The target is a putative pyridoxamine 5'-phosphate oxidase domain-containing protein from Actinomycetota.

Target sequence: MSVRIDPTQVAGAVARRPFAYVITVSSDDGPHVRAVVAQWLGESFVARVGRRTTNNVEETGTATIVWPPLSVGERRHEYDDHTVIADCSAKCRDNGDSHELTAKPKGAVWHRPAK

Starting binder sequence: SEDERERQFFAVLALVRALPPVREQRRSGRRLDDFDREVEEAYRRERDRRVSLREFQRIVERLGRRFGIDIEFD

Backbone model:
């Protein structure tokens, strides 16, 4: 069960969440999952990623970012027990020994907790 | 720490339903809905055995292959 988040409000919705997962796909392989720290920078999230994420993003131009619920002891507000899932347009840049993902939310939801 | 470990395991449970093949298949097939249930059951079992996060991720990858999803954790 999911409740829509306006794409412009995703940064606020995840401000207290310490880390996320970036999910990317390719035509040849199944989903690849990488833990990241995603920082909001104007209109987009920025994260350090690796080669597999970069290659997938170069093929598809998309990424899904998942912020898990807050820990039980940190929950204070209504949706703190929900996962945030954002479908993003994405691009990557080579930054020497690392790759930088830039991801702009296009759609997002509060996803109800698993029980 | 115990709290951090539990949060990381819970995070893996939460992301399973966000996986593109799972989201795509739930409209047309029910096998991938069973996948997230199997992951949840595996979490409960492995929580009691206190396996590492990396070991749990490998278990999820193996379950994914049984359901036709080649998940790779980085």

All structures and effects described here are computed predictions, and none has been confirmed by experiment.

For this binder, changing D to R at position 3, R to H at 23, D to H at 70 and D to N at 74 is predicted to hinder binding. The variant cannot be placed reliably, so its contacts are unknown. In the starting design, which remains the current lead, binder R23 and D74 form salt bridges with target D87 and R34. Losing those charge pairs may contribute.

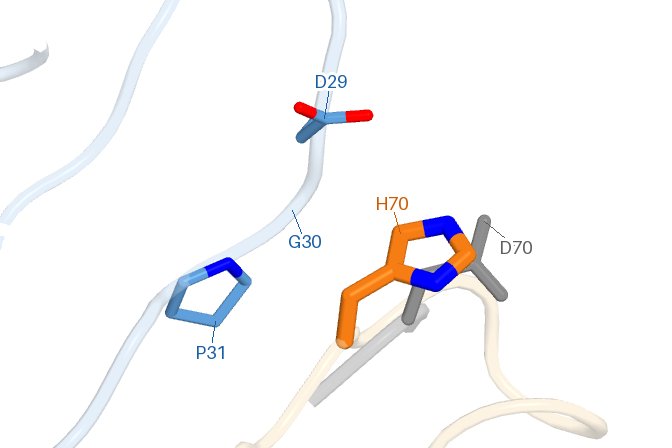
D to H at position 70, overlaid on the earlier pose near target D29, G30 and P31, with the old side chain gray, the new one orange and target residues blue. Each close-up shows one of several predicted models, with close polar atoms joined by dashes; the discussion ignores those that don't recur across predictions.

Carrying R to E at position 7, A to S at 11, P to L at 21 and E to A at 24, the binder is expected to attach more firmly. The pose shifts. In the first helix, E7 gives up target F19 and hydrogen-bonds to the backbone of V72, while S11 keeps only target P68. Binder L21 moves from target P31 to I85 and H111, and A24 reaches target V25. Binder D70 also gains a backbone hydrogen bond to P31. No single change can claim the credit, and all four pass into the new lead.

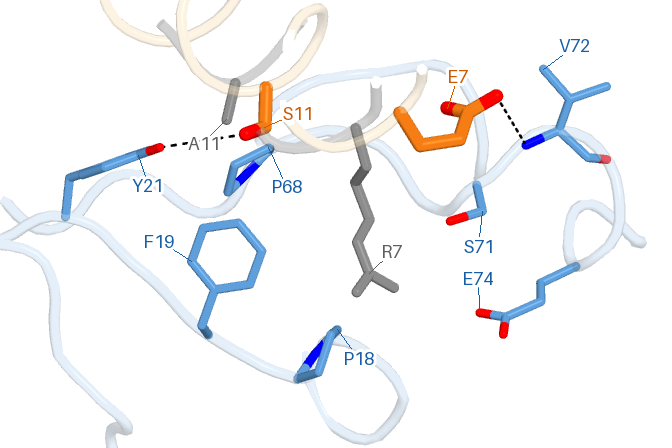
R to E at position 7 and A to S at 11, near target F19, Y21, P68, S71 and V72.

If R to S at position 23 and F to M at 73 are made, predicted binding is much poorer. No dependable pose emerges. In the lead, binder R23 has no lasting contact, whereas F73 rests against target Y21, so losing that aromatic pairing is the likelier cause.

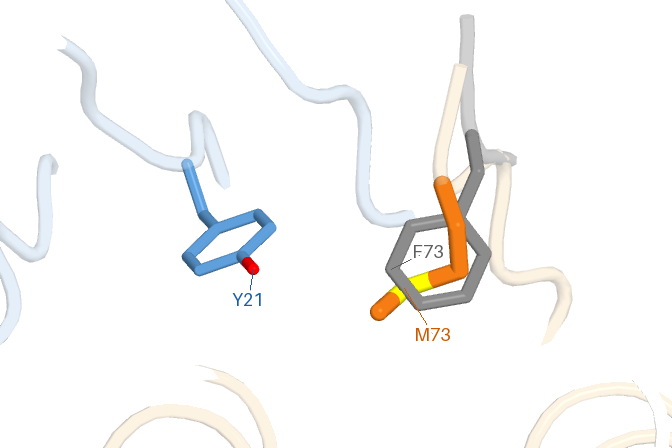
F to M at position 73, beside target Y21.

For this binder, Q to F at position 25 is predicted to hinder binding severely. The original loop glutamine lies against target P31, and with phenylalanine the model finds no convincing complex. A rigid ring may be too bulky here.

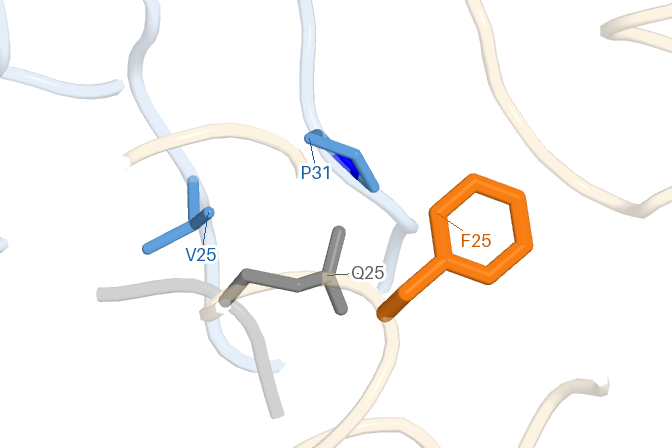
Q to F at position 25, overlaid on the earlier pose near target V25 and P31.

Carrying E to R at position 40, the binder is expected to hold the target more firmly. Neither residue, in the second helix, makes a persistent contact, though binder F10 regains target P69. The contacts do not really explain the gain, but R40 joins the lead.

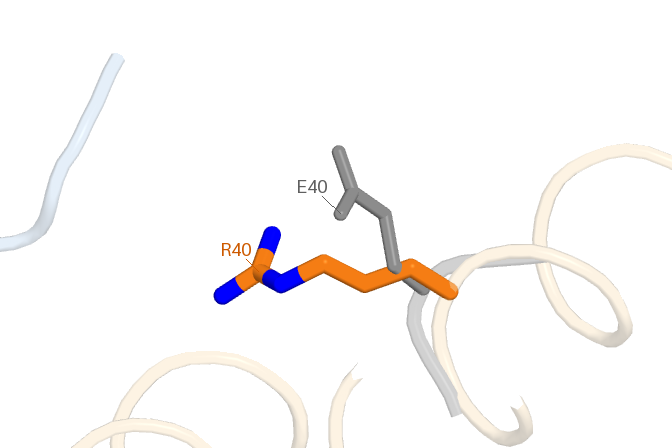
E to R at position 40, with no target residue close enough to draw.

If E to I at position 7 and A to L at 14 are made, modelled binding is far poorer. The complex becomes too uncertain to read. In the lead, these first-helix residues meet target S71 and P69. Position 7 may prefer its charge, or position 14 may lack room for leucine.

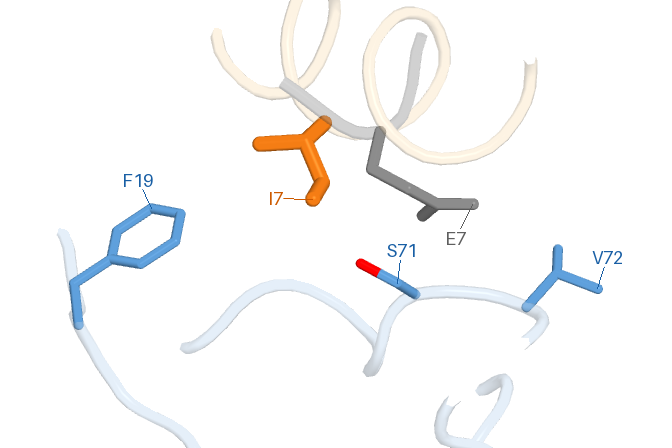
E to I at position 7, near target F19, S71 and V72.

For this binder, R to Q at position 17 with D to S at 74 is predicted to help binding. Binder Q17 keeps the hydrogen bond to the backbone of target A114 and now nestles against P113 and A114. Binder F10 and A14 also engage this tail of the target, while F10 and S11 release target P69 and P68. Position 74 holds no contact before or after, suggesting that glutamine matters more. Both changes are kept.

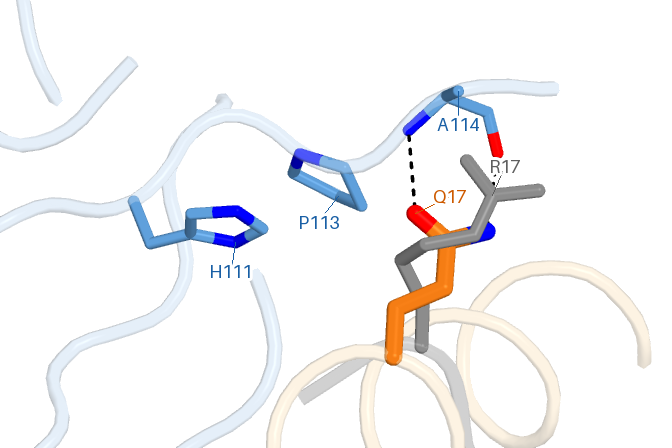
R to Q at position 17, near target H111, P113 and A114.

Carrying Q to W at position 17, L to F at 19, R to Y at 40 and D to M at 70, the binder is expected to attach much less firmly. Binder W17 loses the hydrogen bond to target A114, and F10 leaves the tail. Binder M70 retains its backbone bonds but cannot form the salt bridge with target R52. Binder F19 adds contacts with target P31 and V33, apparently too little to compensate, and the lead stands.

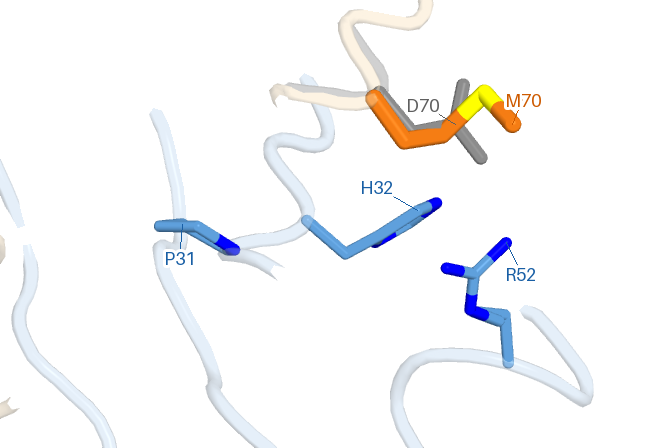
D to M at position 70, near target P31, H32 and R52.

If R to P at position 23 and Q to L at 25 are made, binding is predicted to be better. The loop keeps its partners: target D87 for position 23, and target V25 and P31 for position 25. Proline may stiffen the loop, and leucine plausibly suits that nonpolar patch while being smaller and more adaptable than phenylalanine. Binder R40 now hydrogen-bonds to the backbone of target A114 and K115. This design becomes the current lead.

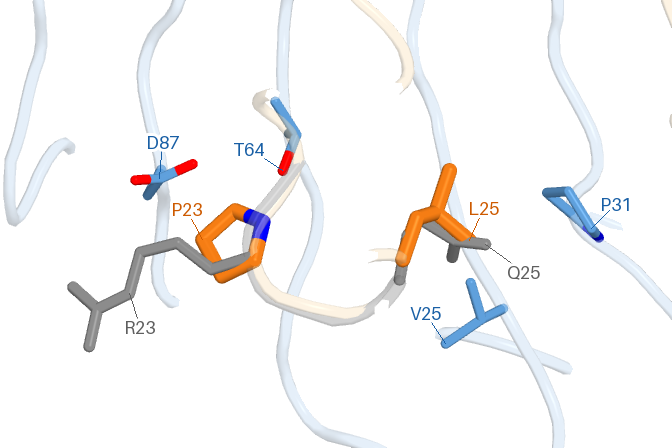
Q to L at position 25 and R to P at 23, near target V25, P31, T64 and D87.

For this binder, A to F at position 14, L to F at 15, D to Y at 70 and E to D at 72 are together predicted to hinder binding. The new phenylalanines reach target K115 and I23 respectively, but binder F10 loses target P113 and K115, perhaps crowded out by F14. Binder Y70 forfeits the salt bridge with target R52, while D72 preserves the one with R34. None of the changes is retained.

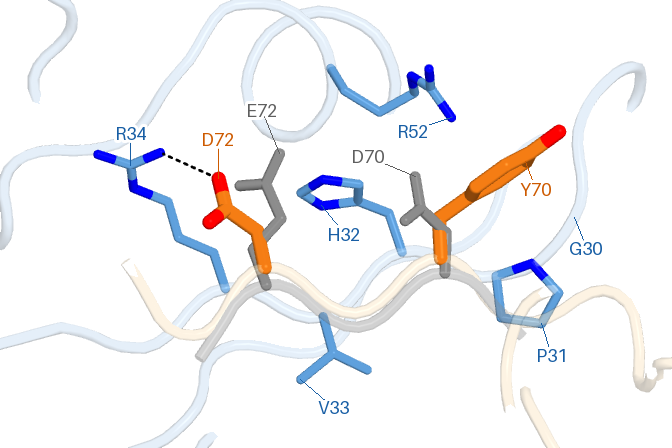
D to Y at position 70 and E to D at 72, near target H32, V33, R34 and R52.

Carrying S to Y at position 28, D to E at 36, F to Q at 67 and I to V at 71, the binder is expected to attach more firmly. Where serine made no lasting contact, binder Y28 covers target V25, G30 and P31, a surface that seems suited to a flat ring. Binder V71 keeps target V33, and positions 36 and 67 stay off the interface. Binder E6 also gains a salt bridge with target K115. Tyrosine is the most evident contributor, though not tested alone, and all four changes enter the lead.

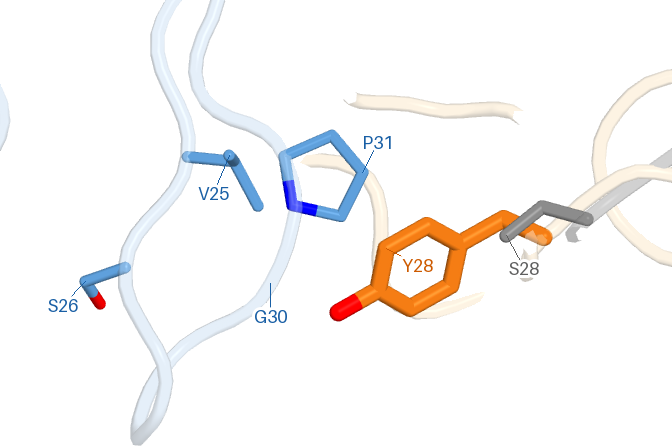
S to Y at position 28, near target V25, S26, G30 and P31.

If D to R at position 33 and R to G at 50 are made, predicted binding is comparable. Neither binder position engages the target before or after, which probably explains the tolerance. The lead is unchanged.

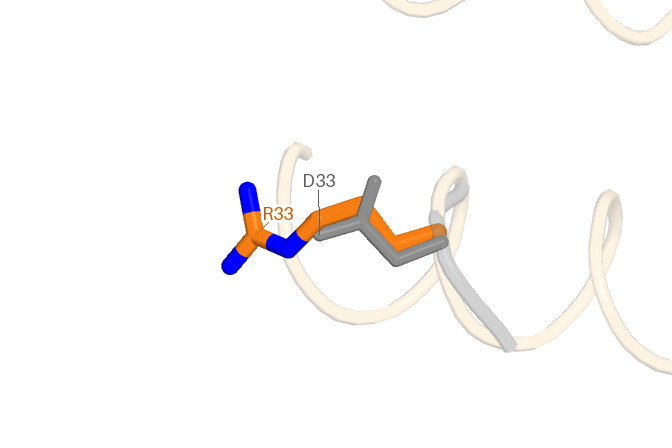
D to R at position 33, with no target residue close enough to draw.

For this binder, Q to Y at position 17, P to K at 23, I to F at 69 and E to D at 72 are predicted to hinder binding greatly. Binder Y17, like tryptophan earlier, loses the hydrogen bond to target A114, and F10 again loses tail contacts. Binder K23 only grazes target D87, while F69 keeps target P31. The shorter D72 holds its backbone bonds but loses the side-chain links to target H32 and R34.

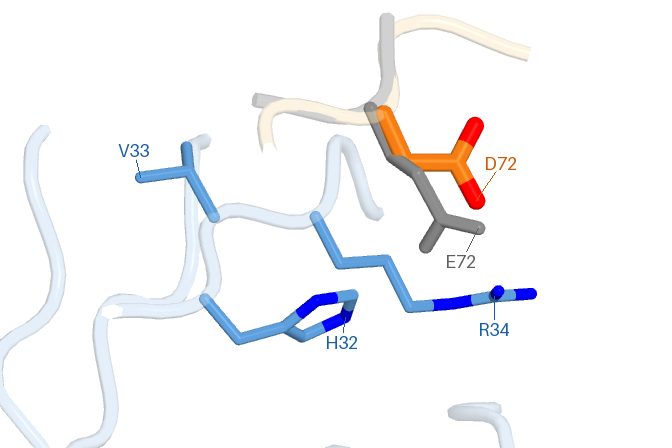
E to D at position 72, near target H32, V33 and R34.

Carrying E to V at position 7 and V to T at 22, the binder is expected to attach less firmly. Binder V7 still meets target S71 and V72, but T22 keeps only target T64 and loses I23, which may prefer a fully nonpolar neighbour. Binder R47 also comes near target K115, a possible source of repulsion.

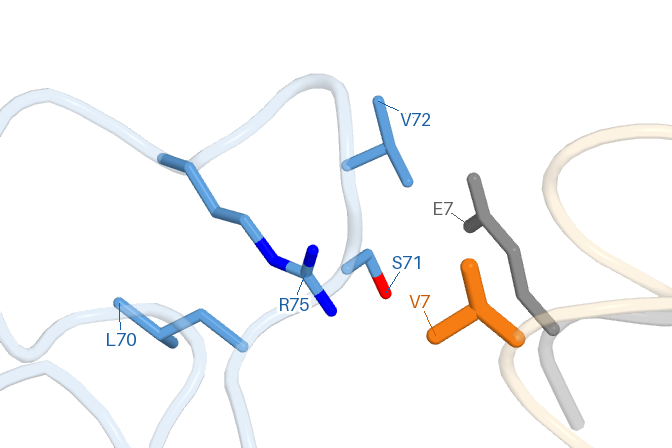
E to V at position 7, near target L70, S71, V72 and R75.

If F to Y at position 10, R to Q at 40, V to A at 71 and E to D at 72 are made, modelled binding is poorer. Binder Y10 hydrogen-bonds to the backbone of target P113 but releases A114 and K115, and binder Q40 and R44 make no hydrogen bonds to the tail. Binder A71 scarcely reaches target V33, and D72 again loses H32 and R34. The grip appears to loosen at both sites.

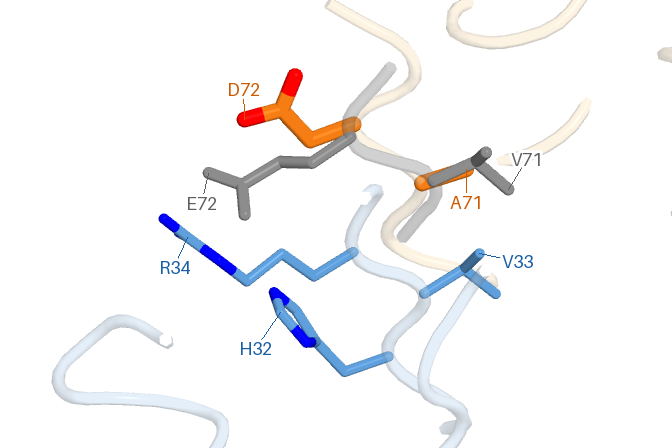
E to D at position 72 and V to A at 71, near target H32, V33 and R34.

For this binder, E to Q at position 7, R to L at 40, R to Y at 44 and D to E at 70 are predicted to hinder binding. Binder Q7 gains a hydrogen bond to the backbone of target V72, but replacing both arginines removes their bonds to the tail. Binder E70 loses the salt bridge with target R52 despite keeping its charge, suggesting that length matters too.

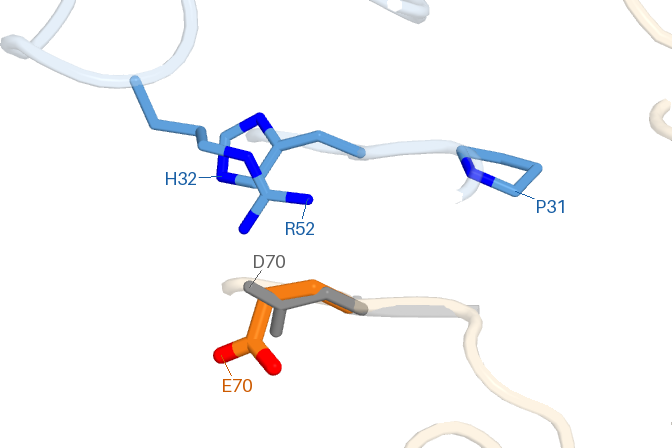
D to E at position 70, near target P31, H32 and R52.

The best design overall is the lead that introduced Y28, and its predicted binding is far better than that of the starting design.

Final binder sequence: SEDEREEQFFSVLALVQALPLVPALRRYGRRLDDFEREVREAYRRERDRRVSLREFQRIVERLGRRQGIDVEFS

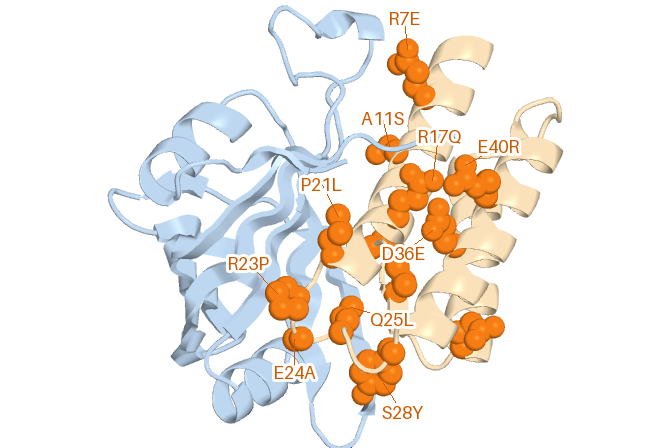
The final complex, with the target pale blue, the binder pale orange and side chains that differ from the start as orange spheres.

The predictions favor a binder strand that pairs with the backbone of target P31, V33 and A35. It should carry aspartate at position 70 for target R52, valine or isoleucine at 71 for V33, and glutamate at 72 for H32 and R34, followed by phenylalanine at 73 for target Y21. They also favor nonpolar cover from binder L15, A18, L19, L21 and V22 over target Y21, I23, V66 and I85, with P23 in the loop and L25 and Y28 over target V25 and P31. The target's tail, P113 to K115, is best served by binder F10, a small residue at 14, and hydrogen-bond donors Q17, R40 and R44.

Designs fare worse in the predictions with phenylalanine at position 25, aromatics at 17, larger residues at 14, or replacements for E7, R40, D70 or E72, even when an acid replaces an acid. Apart from phenylalanine at 25, these warnings come from combined changes, so each is an inference.